# Changing a nanobody against a pyridoxamine 5'-phosphate oxidase domain protein

The target was a bacterial pyridoxamine 5'-phosphate oxidase N-terminal domain-containing protein.

Target sequence: MTDSDAAAAPGPPGPPGPMTTEEMEIFLAGGEVCRVSCLDDDGWPYAAPVWHEYSDGGFYLVGREESQWAIYMSRNPSTFICIDTVAVPQKVLVKGAAEVIERPNVGGKWVEIARRMSVRYLGEDGPKYLEPSLSDPRWLIFIRPKTIKTWRGNFSRLQ

Starting nanobody, numbered sequentially: QVQLVESGGGLVQAGDSLRLSCAASGRSVSTFSMGWFRQALGKEREFVAVIMPKTGNTYYTDSVKGRFTISRDNAKNTVYLQMNSLKPEDTAVYYCARREYPSDDPDDFGPRFDYWGQGTQVTVSS

Here is the predicted structure of the unmutated complex.
Amino acid sequence: MTDSDAAAAPGPPGPPGPMTTEEMEIFLAGGEVCRVSCLDDDGWPYAAPVWHEYSDGGFYLVGREESQWAIYMSRNPSTFICIDTVAVPQKVLVKGAAEVIERPNVGGKWVEIARRMSVRYLGEDGPKYLEPSLSDPRWLIFIRPKTIKTWRGNFSRLQ
Amino acid sequence: QVQLVESGGGLVQAGDSLRLSCAASGRSVSTFSMGWFRQALGKEREFVAVIMPKTGNTYYTDSVKGRFTISRDNAKNTVYLQMNSLKPEDTAVYYCARREYPSDDPDDFGPRFDYWGQGTQVTVSS
């Protein structure tokens, strides 16, 4: 895969249906924010838009020490991720379990992951915006998928 | 409108202790992430310590762990840096900072609003 156009699909879009592994990896390497959900202390759903990095067969998330979703996941690992687009209808739906890789810290493993995320979401100047916040302590959480369901469609019937 | 005024710097010998103070005006220091940074001559400013709002959890750069302690006194609206076992490498201008996130989205990595004091010099002779 090239670094130059992570949002682009390879060649003409395939027919509607589940994504191949390669199509999913291209989609997840783009700039779409995930909607991660978890359970609060009363068992109600809580959801937040979060930057993600898909690698090692799952999803790395970096949260501030005060991030409510990270705190809830540290108490109940049941989680769900939704990542989608509208312009080219695509979705990735993940039932998973959160693993706390690092509790909040300054300068830990999350730093390198956050730097890569900042480039992916903000472009080449991303690390410049991240740098002042590196002194804010952060969780590193990995969502291990139990199931992944994908779909790639198109709006051809609406044309 | 917010002012942060550092004090307590000076010239000390290696092995000595020193306590820096950061008096804040305005809102309580307990509602913000408060930090200490330092800048040695010819070097970039570096993180030293931070104390988090609400929880009061503290975090330190590796070179000061076990020697420095950040704390706060909410009644005096003041943040402290207790520096023990000082080394010549600790020589720097020390800055107090109040750190805010720029939006109602606490999970982003975006720019921050930072308020800085004028700094206080700490010099540790060998």

All structures and binding effects here were predicted by computer, not measured.

## 1. N57T and R99T

The binder's Asn57, in CDR2, hydrogen-bonded to target Glu65, and its CDR3 Arg99 to target Ser135 and the Pro132 backbone. With N57T and R99T, the binder was predicted to bind far less readily. No reliable complex emerged, perhaps because threonine could not reach those partners.

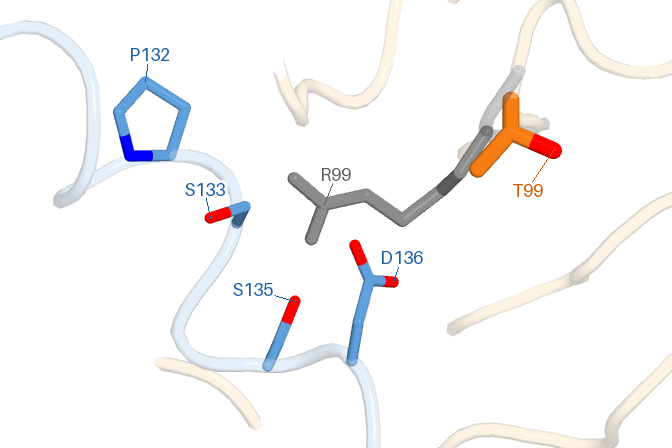
R99T overlaid on the earlier pose near Pro132, Ser135 and Asp136, with the old side chain gray, the new one orange and target residues blue. These views use one predicted model apiece and draw its polar contacts as dashes; only those that persist from model to model count as bonds in the text.

## 2. P106G and P111G

In CDR3, Pro106 grazed target Arg64 and Ser67, while Pro111 had no lasting partner. This variant was computed to bind about as favorably as the template, the best design so far, and was not kept. Gly106 lost touch, Gly111 brushed the target, and binder Asp105 gained hydrogen bonds to target Tyr46 and Gln68. Neither proline seemed essential.

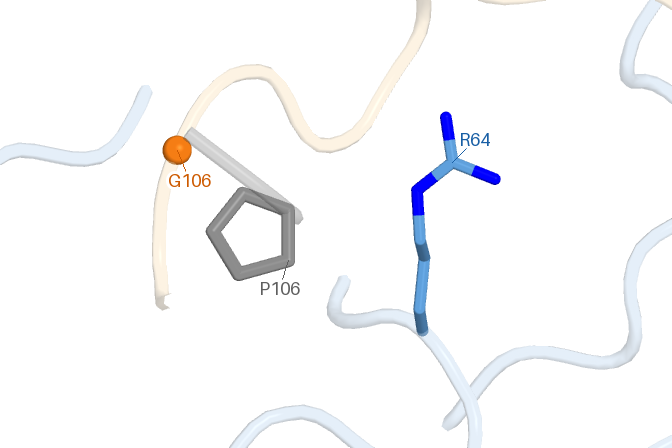
P106G beside target Arg64.

## 3. P102Y and R112T

CDR3's Pro102 made no consistent contact, and Arg112 formed a salt bridge with target Asp136. P102Y with R112T was predicted to enhance affinity, and this variant became the template.

Tyr102 only skimmed target Glu66. Thr112 settled against target Pro132 and Ser133, hydrogen-bonding to the Pro132 backbone, while binder Asp105 bonded to target Tyr46. A short polar side chain may have fitted this helix better than arginine, though neither change was tested alone.

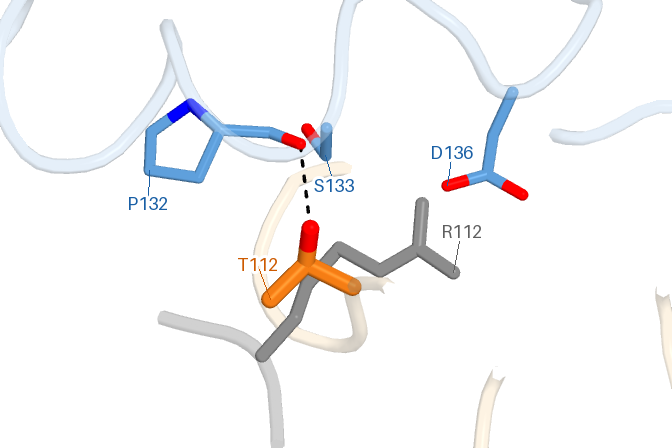
R112T with target Pro132, Ser133 and Asp136.

## 4. S103E and F109W

In CDR3, Ser103 had no regular partner, while Phe109 lay in a hydrophobic pocket of target Trp51, Val62, Ala114, Tyr129 and Leu130. With S103E and F109W, the modelled interaction was reinforced, and both changes joined the template.

Trp109 kept those pocket contacts and also reached target Trp110 and Arg138, although the backbone hydrogen bond to target Ser133 disappeared. Glu103 found no partner, so fuller occupation of the pocket was the likelier, though unproven, explanation.

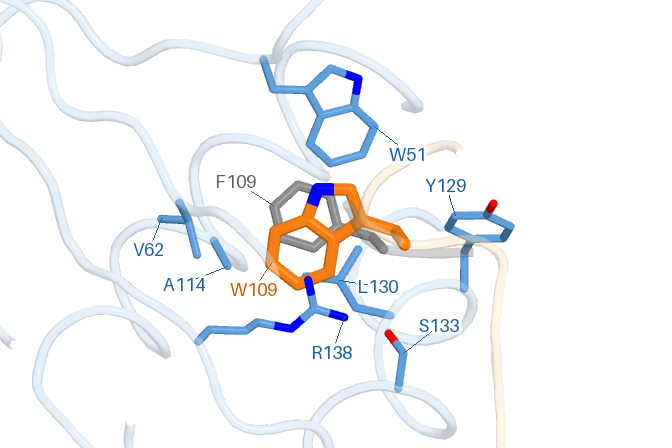
F109W among target Trp51, Val62, Ala114, Tyr129, Leu130 and Arg138.

## 5. T55R and W109L

CDR2's Thr55 hydrogen-bonded to target Glu65, and Trp109 filled the pocket. Carrying T55R and W109L, the binder was expected to bind much less readily. Leu109 retained only target Trp51, Tyr129 and Leu130, and Arg55 traded the hydrogen bond for a position near target Arg75. Both an underfilled pocket and charge repulsion were plausible costs.

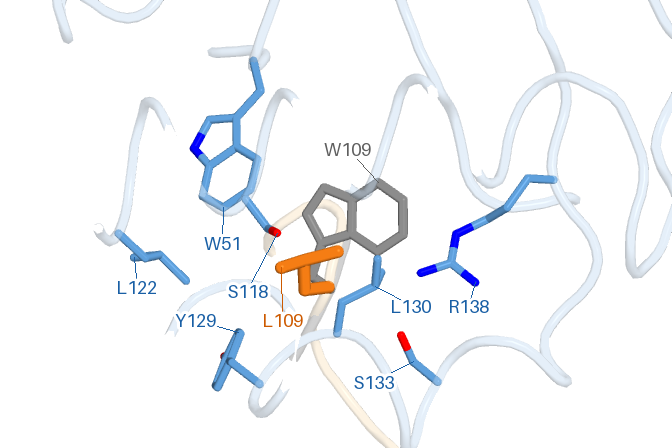
W109L with target Trp51, Tyr129, Leu130 and Arg138.

## 6. R99Y and G110F

Binder Arg99 now formed salt bridges with target Glu66 and Asp136, despite the nearby positive charge of target Arg64. CDR3's Gly110 grazed target Tyr129. The R99Y/G110F variant was predicted to bind far less favorably than the template and could not be placed reliably. Tyrosine removed the charge, and phenylalanine may have crowded the loop.

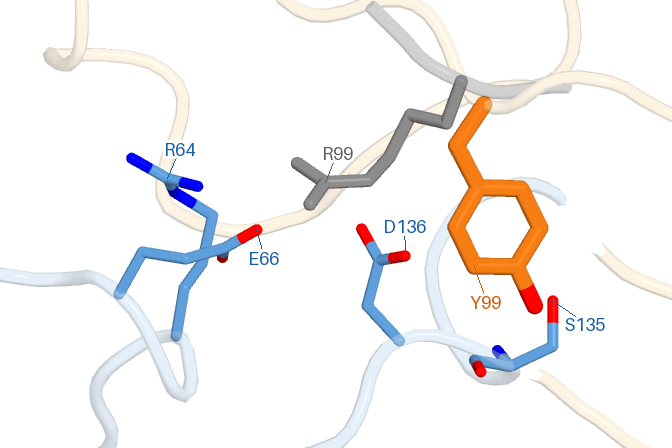
R99Y overlaid on the earlier pose near target Arg64, Glu66 and Asp136.

## 7. R99K and D105M

Binder Arg99 bridged the two acidic residues, and CDR3's Asp105 hydrogen-bonded to target Tyr46 and the Gln68 backbone. R99K with D105M was predicted to reduce affinity. Lys99 held target Asp136 but not Glu66, while Met105 gave up its hydrogen bonds and leaned on target Arg64. Lysine probably replaced only part of what arginine's broad charged group supplied.

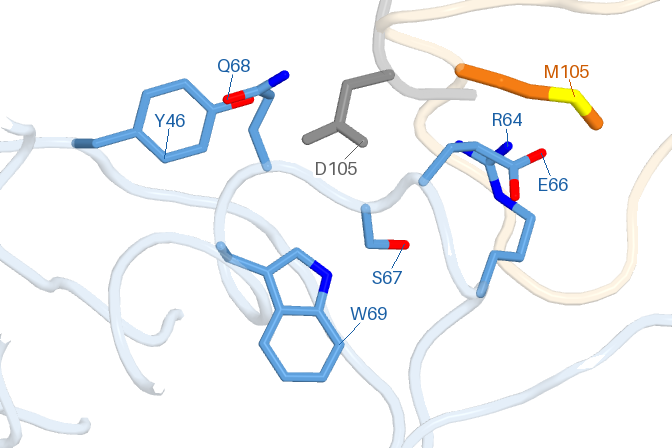
D105M near target Tyr46, Arg64 and Gln68.

## 8. M52F and G110A

CDR2's Met52 rested against target Glu65, Glu66 and Pro137, and binder Gly110 lay by target Tyr129. M52F and G110A severely undermined the computed interaction, leaving no trustworthy pose. A rigid ring may have fitted worse than flexible methionine, or the loop may have needed glycine's backbone freedom.

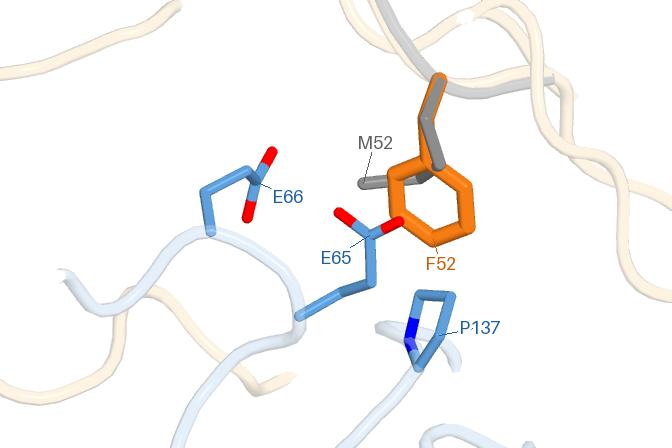
M52F overlaid on the earlier pose beside target Glu65, Glu66 and Pro137.

## 9. D107N and G110P

CDR3's Asp107 and Gly110 both lightly touched target Tyr129, and Asp107 also brushed target Arg64. With D107N and G110P, the binder was predicted to bind far less readily. The new residues remained peripheral, but binder Asp105 lost its bonds to target Tyr46 and Gln68. Proline's restricted backbone might have reshaped the loop.

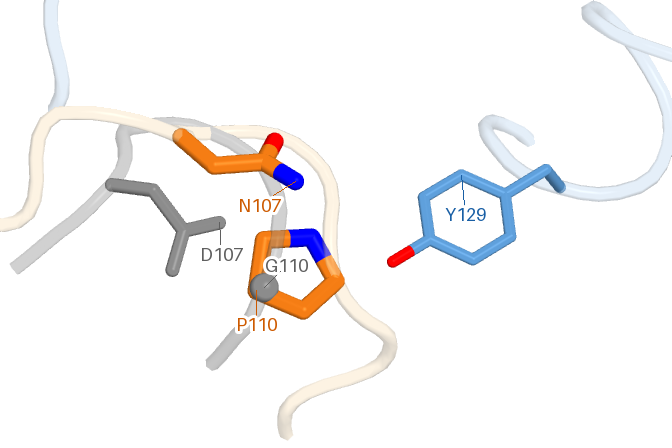
D107N and G110P beside target Tyr129.

## 10. T112S and F113T

Binder Thr112 sat against target Pro132 and Ser133, and neighboring Phe113 skimmed target Ser135 and Asp136. In simulations, T112S/F113T was predicted to bind less favorably than the template. Neither replacement held the target, and binder Trp109 slipped off target Tyr129. Threonine's methyl group and the phenyl ring may have helped seat CDR3.

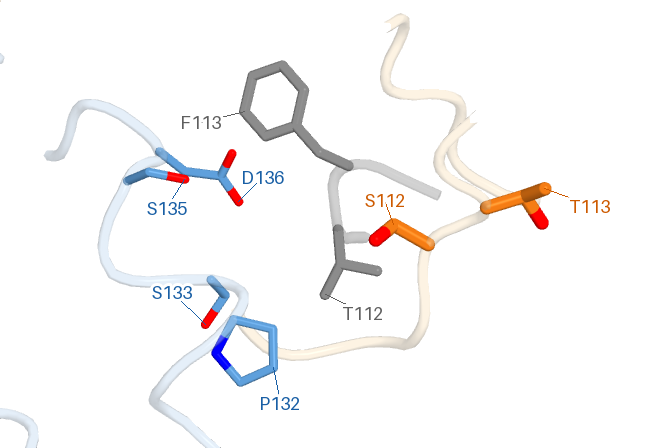
T112S and F113T near target Pro132, Ser133, Ser135 and Asp136.

## 11. N57Y and F113L

Binder Asn57 hydrogen-bonded to target Glu65, while Phe113 sat at the edge of the interface. N57Y with F113L was predicted to reduce affinity sharply, and the pose was uncertain. Tyrosine was possibly unable to reproduce asparagine's bonding geometry, though leucine could have contributed too.

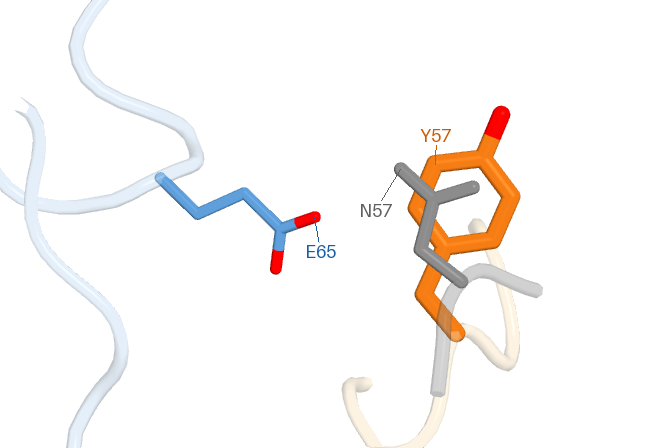
N57Y beside target Glu65.

## 12. N57T and D108I

Binder Asn57 bonded to target Glu65, and CDR3's Asp108 to target Ser67 and, through backbone, Arg138. N57T and D108I greatly weakened the modelled interaction. Thr57 only grazed Glu65, and binder Tyr59 lost its bond there too. Ile108 met target Trp51, but that greasy contact apparently could not offset the missing polar ones.

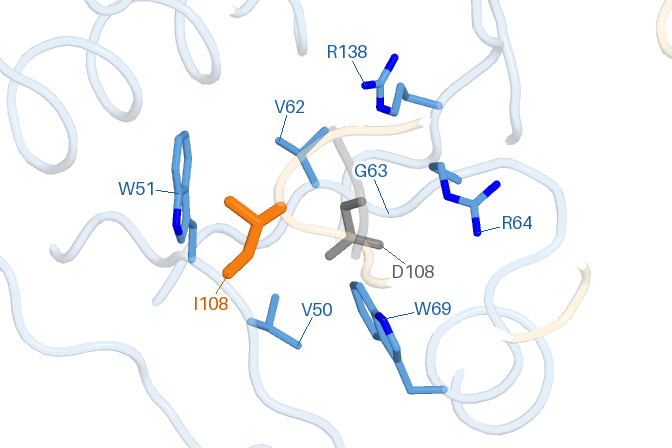
D108I among target Trp51, Arg64, Trp69 and Arg138.

## 13. V50A and F113L

CDR2's Val50 touched target Pro137, and binder Phe113 brushed target Ser135 and Asp136. With V50A and F113L, the binder was expected to bind much less readily. Both smaller residues lost contact and the pose shifted, separating binder Thr55 from target Glu65 and binder Arg99 from target Glu66. The original side chains may have supported the binding orientation.

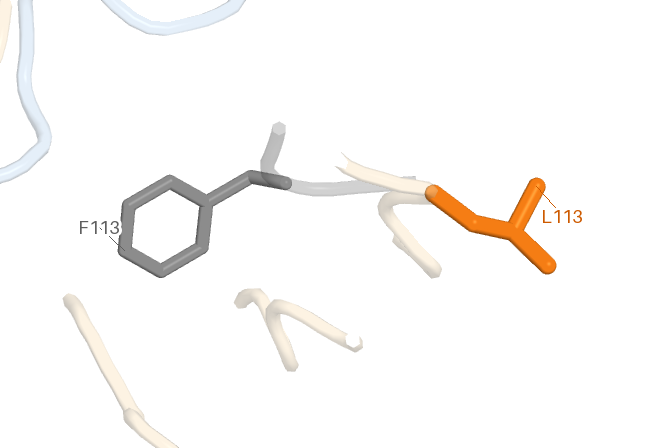
F113L, with the old binder overlaid on the new pose and no target residue near enough to draw.

## 14. S33T and D105P

CDR1's Ser33 grazed target Glu66, and binder Asp105 bonded to target Tyr46 and Gln68. The S33T/D105P variant was computed to bind less favorably than the template. Thr33 lost touch, and Pro105 lay against target Arg64 and Glu66. Binder Asp104 took over the Tyr46 bond, but Asp108 lost its hydrogen bonds, suggesting a costly loop rearrangement.

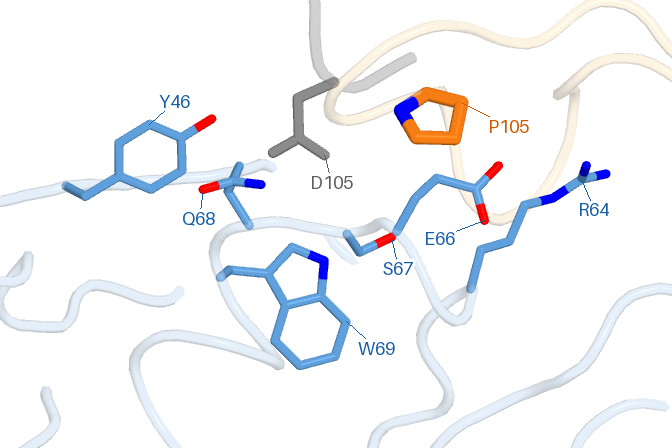
D105P near target Tyr46, Arg64, Glu66 and Gln68.

## 15. R99N and G110E

Binder Arg99 paired with target Glu66 and Asp136, and Gly110 bordered target Tyr129. R99N with G110E was predicted to cut affinity steeply. No dependable complex formed in the model, plausibly because neutral asparagine could not form salt bridges and glutamate constrained the loop.

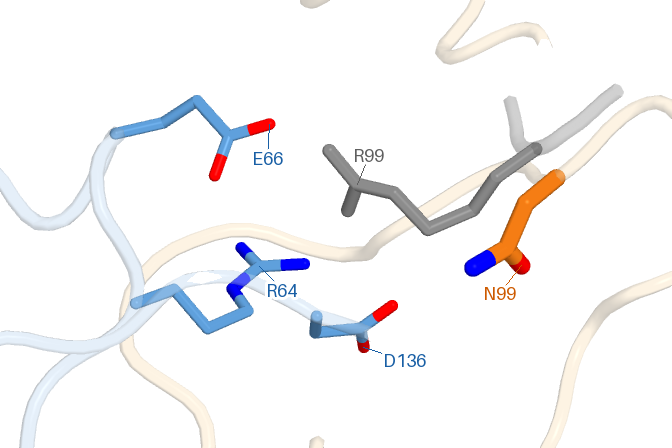
R99N with target Arg64, Glu66 and Asp136.

## 16. S33G and R99V

Binder Ser33 and Arg99 both met target Glu66, the serine only faintly. With S33G and R99V, the computed interaction was badly undermined, and the binder's placement was unresolved. Given how little serine touched, losing arginine's charge and reach seemed the likelier cause.

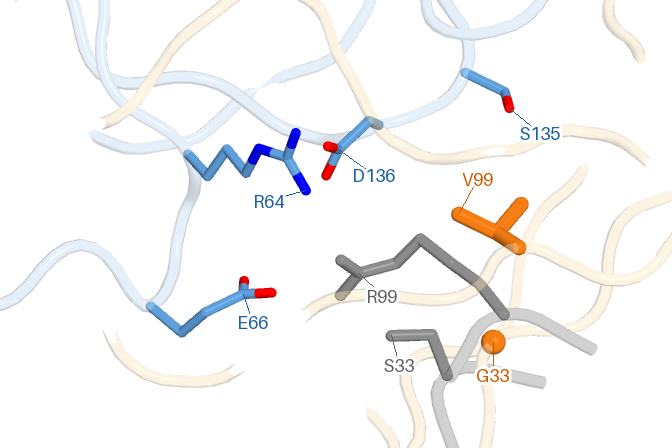
R99V and S33G near target Arg64, Glu66 and Asp136.

## 17. R99T and W109I

Binder Arg99 supplied salt bridges, and Trp109 occupied the hydrophobic pocket. Carrying R99T and W109I, the binder was predicted to bind far less readily. No credible pose remained to inspect, but threonine lacked the charge and isoleucine was probably too small for the pocket.

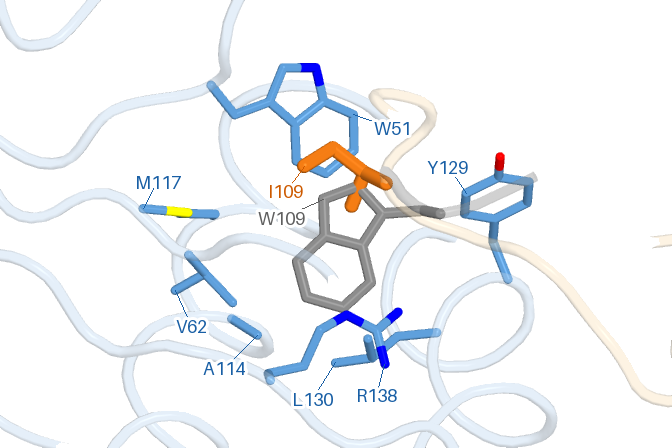
W109I among target Trp51, Val62, Met117, Tyr129 and Leu130.

## 18. Y59L and D105I

CDR2's Tyr59 hydrogen-bonded to target Glu65 and lay against target Pro104, Asn105 and Pro137, while binder Asp105 held target Tyr46 and Gln68. From simulations, Y59L/D105I was expected to bind much less favorably than the template, with no well-defined pose. Neither new side chain could hydrogen-bond, which probably mattered.

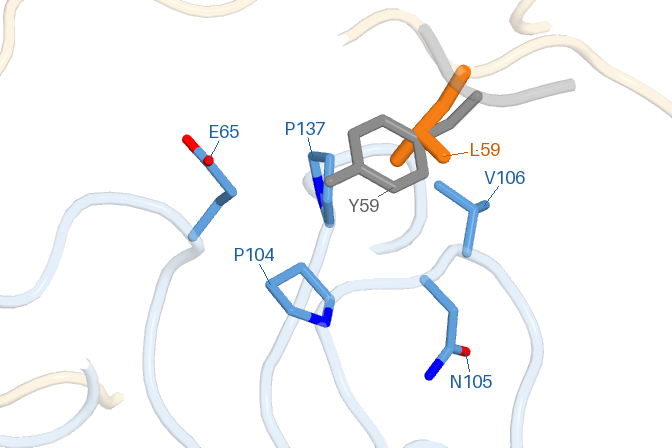
Y59L with target Glu65, Pro104, Asn105 and Pro137.

## What the predictions favored

The best design was variant 4, carrying P102Y, S103E, F109W and R112T. It was predicted to bind far better than the start, with a confidently modelled interface.

Final sequence: QVQLVESGGGLVQAGDSLRLSCAASGRSVSTFSMGWFRQALGKEREFVAVIMPKTGNTYYTDSVKGRFTISRDNAKNTVYLQMNSLKPEDTAVYYCARREYYEDDPDDWGPTFDYWGQGTQVTVSS

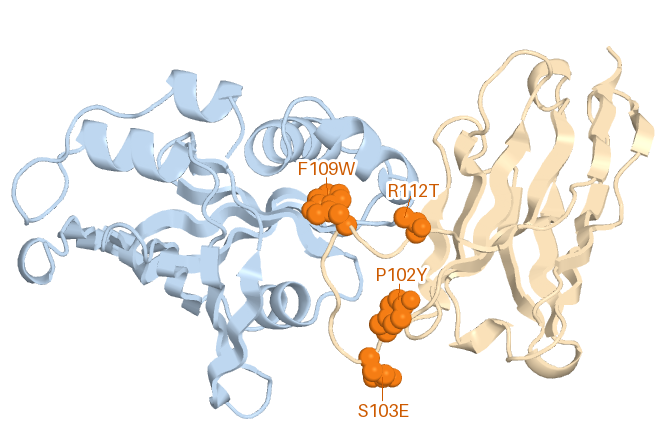
The final complex, with the target pale blue, the binder pale orange and changed side chains as orange spheres.

Changes always came in pairs, so preferences at single positions remained inferences. In CDR3, the predictions favored a large aromatic at 109 for the pocket around target Trp51, Tyr129 and Leu130, and arginine at 99 for target Glu66 and Asp136. They also favored hydrogen-bonding aspartates at 105 and 108, and threonine at 112 against target Pro132 and Ser133.

In CDR2, the favored arrangement had Thr55, Asn57 and Tyr59 donating hydrogen bonds to target Glu65, with Val50 and Met52 against target Pro137. Framework Phe37 and Phe47 contacted target Ser135 but were never varied.

The models argued against smaller aliphatic residues at binder position 109, hydrophobic replacements for the polar contacts, and positive charge at 55. Every variant that replaced binder Arg99, Gly110 or Phe113 also fared worse, so even residues with little direct contact appeared worth preserving.